Shaping a minibinder against a minor tail protein

An isoleucine on one helix of the target, a minor tail protein, sits amid a cluster of binder side chains. In the starting design, a 75-residue minibinder, aromatic rings lean on it while an asparagine hydrogen bonds to its backbone. All structures here are computed, and every effect on binding is a judgment drawn from those predictions, with nothing measured.

The target sequence: MKFSGDYLYRARVVAYPEGSHHDVDYGGEIHTEPVPGWRPPGWRPEGNYIDIMNTDEFVWPVTNQVYASRTTAKKRADLLESFGATAVVERSSRIEWPEEAAS

The starting binder: NSNPLEKYILAEMKRKALIAYLRARGLSKSRAKDAYEEIDYYLAFFPEPDSAEAQLEMVKQNPGFQKLIEEALAQ

The predicted pose of the binder on its target:
């Protein structure tokens, strides 16, 4: 398997749409969570969504995944923005391969 | 551990293993890449699997993903 990249990439949400999230108290800890039943204006489940997700409710894409490709991370950021979020692509520091670390 | 090199390798293993699985199901190279992109779109909505094997198992056990693959095979 060939590996050739120098960086990792992720999509990070800078801001979610107003009203899309609310605070919930879990035994004294406040967590910000999606509002149940909220969906982007005009959004509906299409294609294989219901079959795959086992729901007709809107679910936000997760944002903790890293990618070897900036293009993939950009697609994820664009997806988040299509739902009304403001998102950016973040790049890691340079990956150090074992050969580069040897002196 | 979560060093950047290990994360890079894991990300590539996940992508390559899923494409290989789609090819093994009978999709051509180009159609396997297209199906991968569609599956990857939906993978965005699930907690990240810890391994390429865990990701494949998620795809294999989800009837919606299997329906997507069967639709691709029928074209």
């Amino acid at each position: 398997m060939k590996f050739s990249g120098d960086y990792l990439y992720r999509a990070r949400v800078v801001a979610y749409p107003e009203g899309s999230h609310h605070d919930v108290d879990y035994g004294g800890e406040i967590h910000t969570e999606p509002v149940p039943g909220w969906r982007p204006p005009g959004w509906r489940p299409e294609g294989n969504y219901i079959d795959i997700m086992n729901t007709d409710e809107f679910v936000w894409p997760v944002t903790n995944q890293v990618y070897a490709s900036r293009t993939t991370a950009k697609k994820r950021a664009d997806l988040l923005e299509s739902f009304g979020a403001t998102a950016v692509v973040e790049r890691s520091s340079r990956i150090e391969w074992p050969e580069e670390a040897a002196s | 551990n979560s060093n950047p090199l290990e994360k890079y390798i894991l990300a590539e293993m996940k992508r390559k293993a899923l494409i290989a699985y789609l090819r093994a199901r009978g999709l051509s190279k180009s159609r396997a890449k297209d199906a991968y992109e569609e599956i990857d779109y939906y993978l965005a909505f699930f907690p990240e699997p810890d391994s390429a094997e865990a990701q494949l198992e998620m795809v294999k056990q989800n009837p919606g993903f299997q329906k997507l693959i069967e639709e691709a095979l029928a074209q």

That isoleucine is target I52, surrounded by binder Y42, F46, N62 and F65. Nearby, binder F45 lies among hydrophobic target residues including M53, P61 and F83, while the binder's first helix reaches target F3, L8 and I95. Each candidate makes substitutions in the incumbent, the best design so far, and is compared with it.

What is the net effect on binding of N62Q together with F65W? A predicted loss. In a binder loop, Q62 keeps the hydrogen bond to the backbone of target I52, and on the fourth helix W65 still rests against that isoleucine. Both side chains grow, so crowding is possible, but the contacts do not explain the loss or single out either substitution.

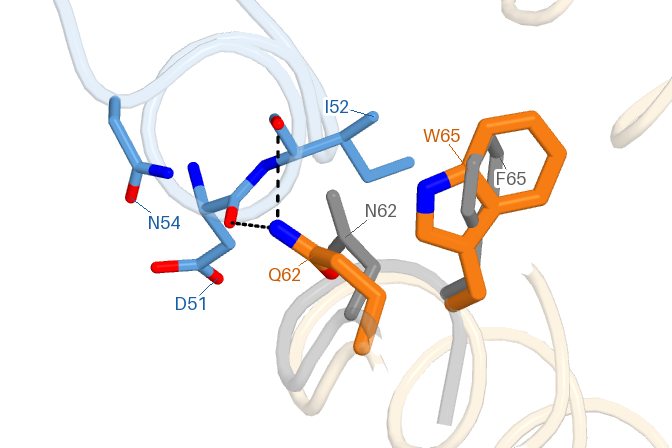
N62Q and F65W beside target D51, I52 and N54, with old side chains in gray, new ones in orange and target residues in blue. Each close-up shows one of several predicted models, with close polar atoms joined by dashes; the text follows the consensus of the predictions, so the two can differ.

E37L with L68H: keep or toss? Toss, as modelled binding worsens. Leucine on the binder's second helix cannot form the salt bridge that E37 makes with target K75. Position 68, on the fourth helix, only grazes the target either way. The missing charge pair is a plausible cause, though the substitutions come together and the first helix's contacts shift too.

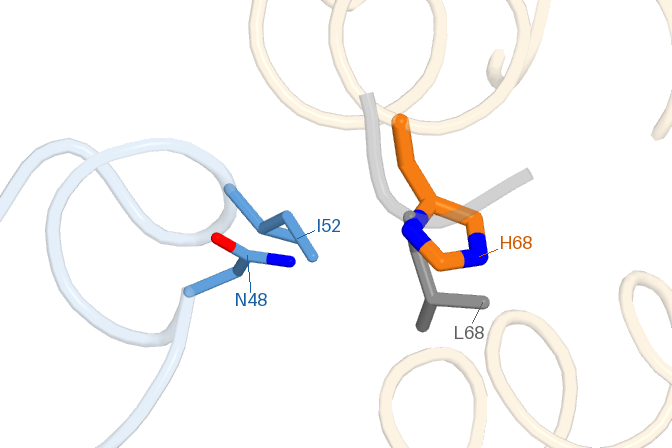
L68H near target N48 and I52.

Is binding tighter or looser after F46Y? Much looser, by prediction. Binder F46, in the loop after the second helix, nestles against target I52 and M53. Tyrosine stays on M53 and hydrogen bonds to the I52 backbone, but gives up the packing against I52. Perhaps a hydroxyl on a rigid ring can find its partner only by pulling the ring out of place.

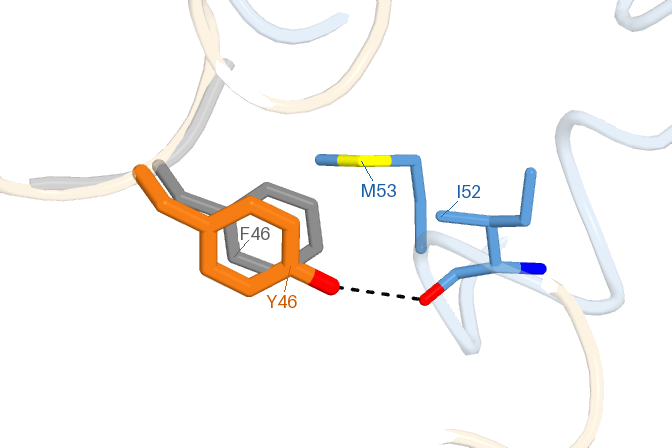
F46Y with target I52 and M53.

What does E38Q do to binding overall? Essentially nothing, in the model. Binder E38, on the second helix, just brushes target N48, and glutamine has no lasting contact. The negative charge seems to contribute little here, and the incumbent stays.

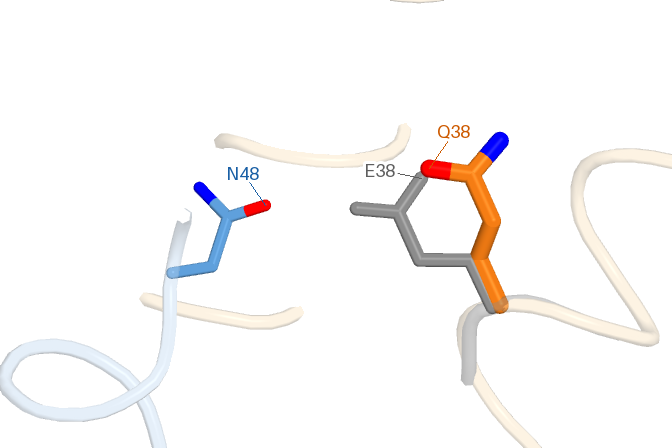
E38Q near target N48.

Is N62M one to keep or toss? Toss, since computed binding weakens. Methionine lies against target I52, but lacks the amide needed to hydrogen bond to its backbone. Binder F45 also loses touch with target L79 and F83. Hydrophobic contact appears to be a poor trade for the small polar anchor.

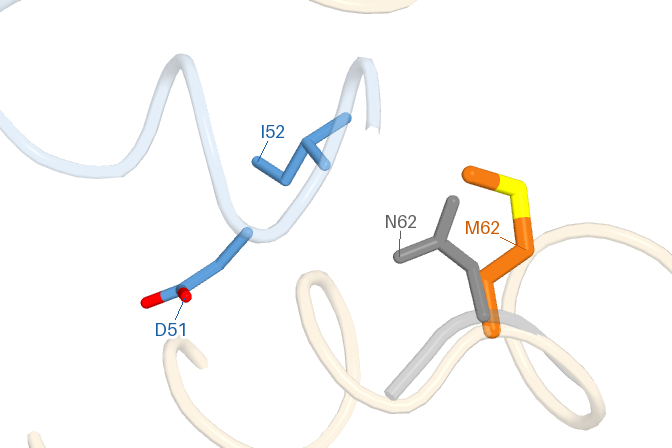
N62M beside target D51 and I52.

Tighter or looser binding after Y41N? Looser, the prediction says. From the binder's second helix, the Y41 ring covers target L79. Asparagine is shorter and polar and makes no stable contact, which probably leaves that greasy side chain more exposed. Some first-helix contacts rearrange as well.

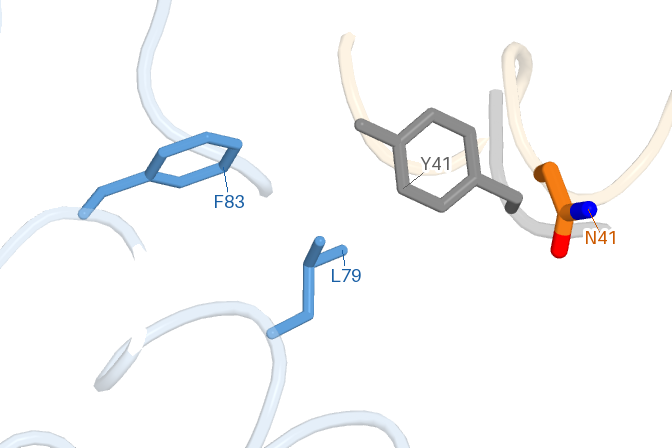
Y41N with target L79 and F83.

What is the net effect when the incumbent takes E48I? A predicted gain in binding. In its binder loop, E48 touches only target Q65, whereas isoleucine fits against V62, N64 and Q65. A branched hydrocarbon likely suits this target loop because it can cover the valine without burying a charge. Binder M13 lets go of target M1, but the candidate becomes the incumbent and I48 carries forward.

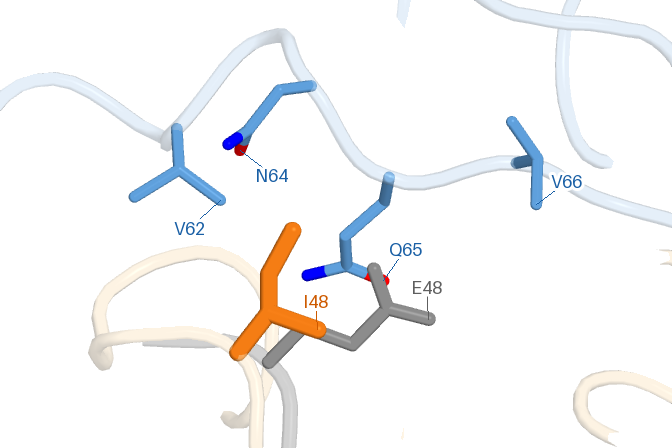
E48I with target V62, N64, Q65 and V66.

A11G: keep or toss, binding-wise? Toss, because the prediction is far worse. Binder A11, in the first helix, makes only glancing contact with target V66, yet with glycine the model cannot place the binder with any certainty. Glycine tends to destabilize helices, so the cause may lie in the binder's own fold.

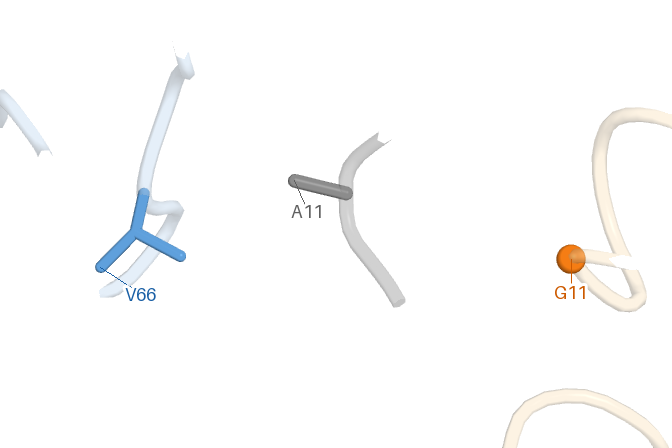
A11G near target V66, with the variant laid onto the earlier design's pose.

Do Y8R and A44S make binding tighter or looser? Looser, as computed. On the first helix, binder Y8 spreads across target F3, G5, L8, A68, I95 and W97. Arginine retains G5, L8 and I95 and hydrogen bonds to the G5 backbone, while binder E12 and K16 lose contacts nearby. On the second helix, S44 preserves alanine's backbone hydrogen bond to target V62 and its contact with R76. A long, charged side chain may sit badly on the largely nonpolar patch, but the serine could share the blame.

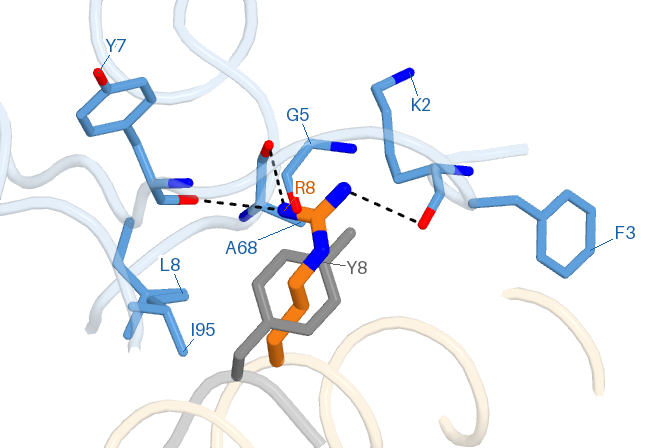
Y8R among target residues including F3, G5, L8, A68 and I95.

Where does binding end up with I9E and F46Y combined? At a large predicted loss. Binder I9, on the first helix, touches target F3, while glutamate leaves that ring and merely skims M1. Y46 again trades packing against target I52 for a hydrogen bond to its backbone. F46Y was very costly by itself, so the effect of I9E remains unclear.

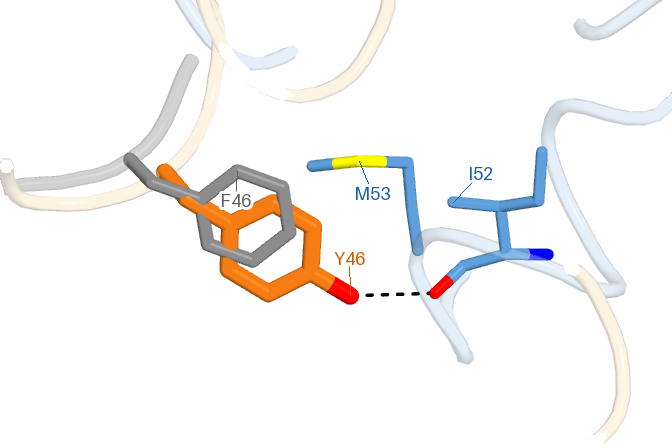
F46Y beside target I52 and M53.

Keep or toss Y8A paired with F46K? Keep, as modelled binding improves. Binder A8 gives up the tyrosine's broad footprint and only grazes target L8 and V66. K46 hydrogen bonds to the backbone of target I52 and, unlike tyrosine, stays snug against both I52 and M53. Lysine's flexible carbon chain may supply the packing while its amine reaches the backbone.

Neither substitution is tested alone, so the credit belongs to the pair, though the broad contacts of binder Y8 are evidently dispensable in this setting. The new incumbent carries A8, K46 and I48.

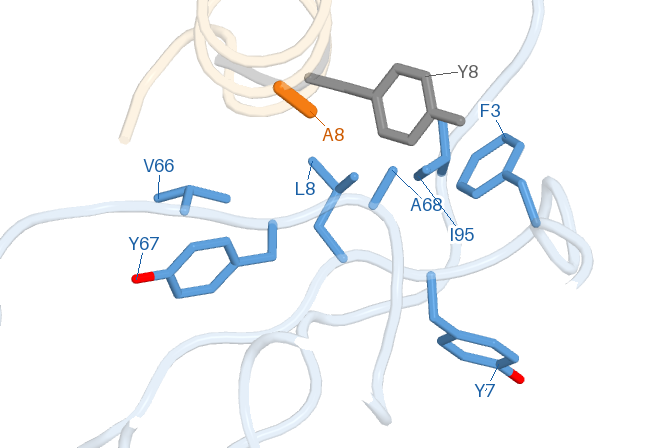
Y8A with target residues including F3, L8, V66, A68 and I95.

Tighter or looser with N62W? Far looser, the model predicts. Tryptophan leans on target I52 without asparagine's hydrogen bond to the backbone. Neighbouring contacts go too: binder F65 leaves I52, F45 leaves target Y49, and binder K67 loses its salt bridge to target D51. As with methionine, the polar anchor is gone, and the bulky ring probably pushes its neighbours aside.

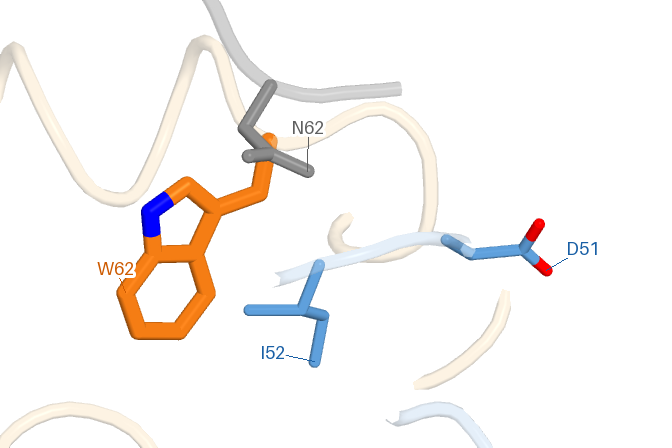
N62W beside target D51 and I52.

What is the net effect of F45W on binding? A large computed loss. At the end of the binder's second helix, F45 sits among target Y49, M53, P61 and F83. Tryptophan leaves Y49 but adds V59, W60 and L79, plus a hydrogen bond to the V59 backbone. The richer contacts do not explain the result, though the pocket may be too small to take the larger ring comfortably.

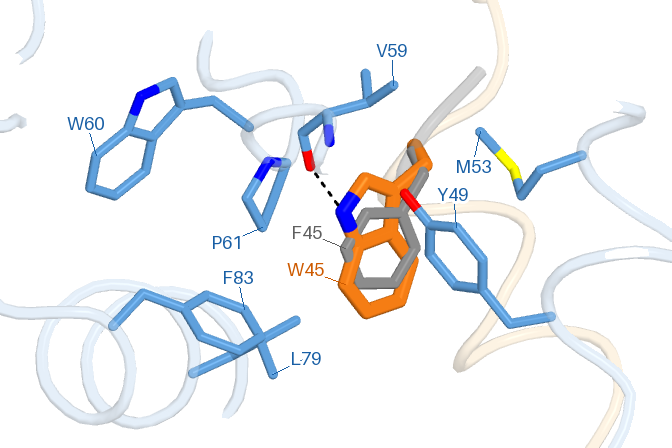
F45W among target Y49, M53, V59, W60, P61, L79 and F83.

K7L plus Q61N: keep or toss? Toss, for weaker predicted binding. On the binder's first helix, leucine touches target V66 just as lysine does, and position 61, on the third helix, has no persistent target contact before or after. Elsewhere, the salt bridge from binder E37 to target K75 disappears. That may contribute, but it cannot be traced to either substitution.

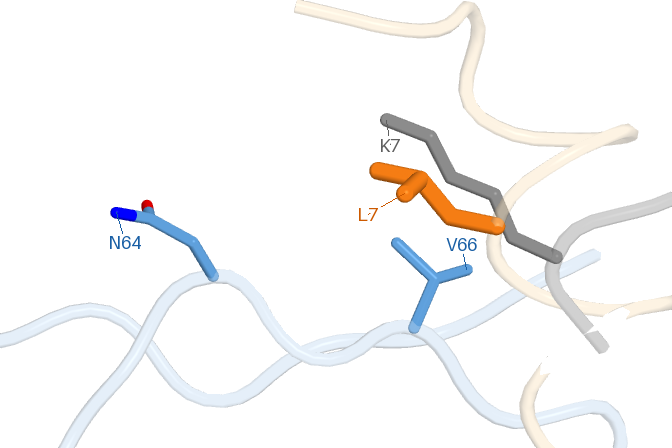
K7L near target N64 and V66.

Does P63S tighten or loosen binding? Neither, really, as modelled. The position begins the binder's fourth helix, and neither proline nor serine holds a contact with the target. Both residues are common at helix starts, which may be why the swap is tolerated. The incumbent is unchanged.

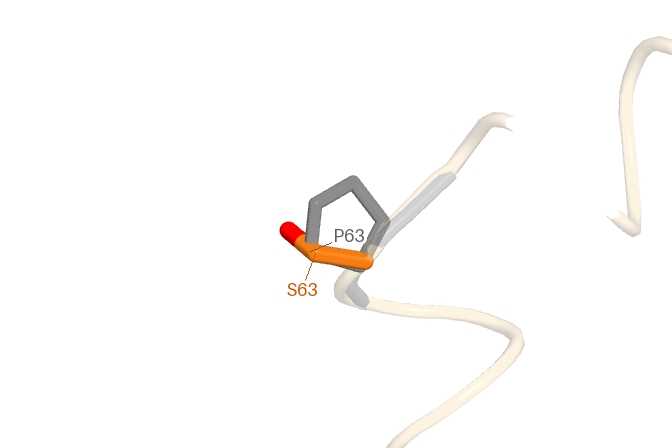
P63S, with no target residue close enough to be drawn.

What do P4M and G64K together do to binding? They bring a large predicted loss. On the binder's first helix, M4 extends proline's contact with target V66 to L8 and S92. On the fourth, where G64 hardly meets the target, lysine presses against N48, D51 and I52 and hydrogen bonds to N48. Meanwhile binder K67 loses its salt bridge to target D51. The new lysine may crowd this edge, although removing the proline could also matter.

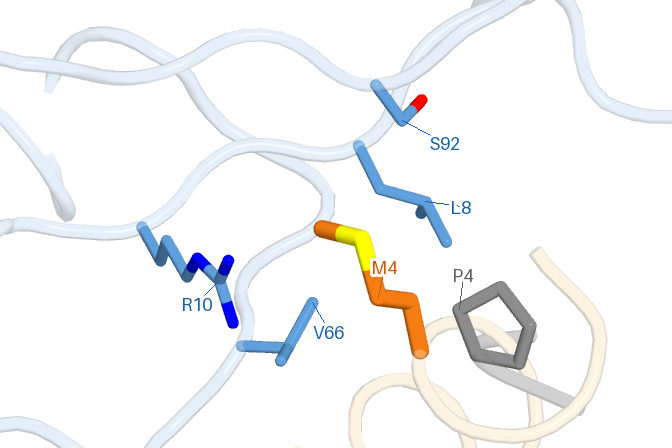
P4M with target L8, R10, V66 and S92.

The best design overall is the start with Y8A, F46K and E48I. It is predicted to bind better than the starting design, and its modelled interface is a confident one.

Its sequence: NSNPLEKAILAEMKRKALIAYLRARGLSKSRAKDAYEEIDYYLAFKPIPDSAEAQLEMVKQNPGFQKLIEEALAQ

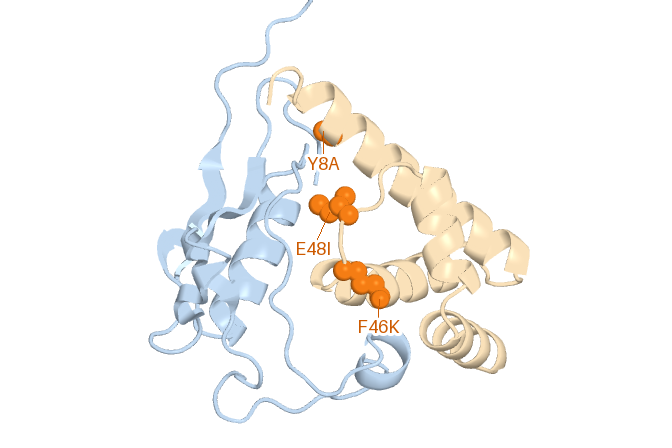
The whole final complex, with the target in pale blue, the binder in pale orange and side chains that differ from the start as orange spheres.

The predictions favor a binder that combines hydrophobic cover with backbone hydrogen bonds around target I52. Binder Y42 and F65 supply rings, with Y42 also bonding to the backbone of target N48, and N62 supplies a compact amide. At binder position 46, lysine, introduced alongside alanine at 8, offers both packing and a hydrogen bond.

Elsewhere, they favor phenylalanine at binder 45 for the pocket around target M53, P61 and F83, a ring at 41 over target L79, and isoleucine at 48 against the target loop from V62 to Q65. Binder A44 pairs backbone to backbone with target V62. Binder E37 and K67 form salt bridges with target K75 and D51, and candidates that lose either fare worse, though always with other changes. Binder positions 38 and 63 tolerate the swaps tried.

The predictions argue against tyrosine at binder 46, tryptophan at 45, large hydrophobic residues at 62 and glycine at 11. On this target, extra contact alone is a poor guide, and the modelled gains come with side chains that add something while preserving the packing around them at the core of the site.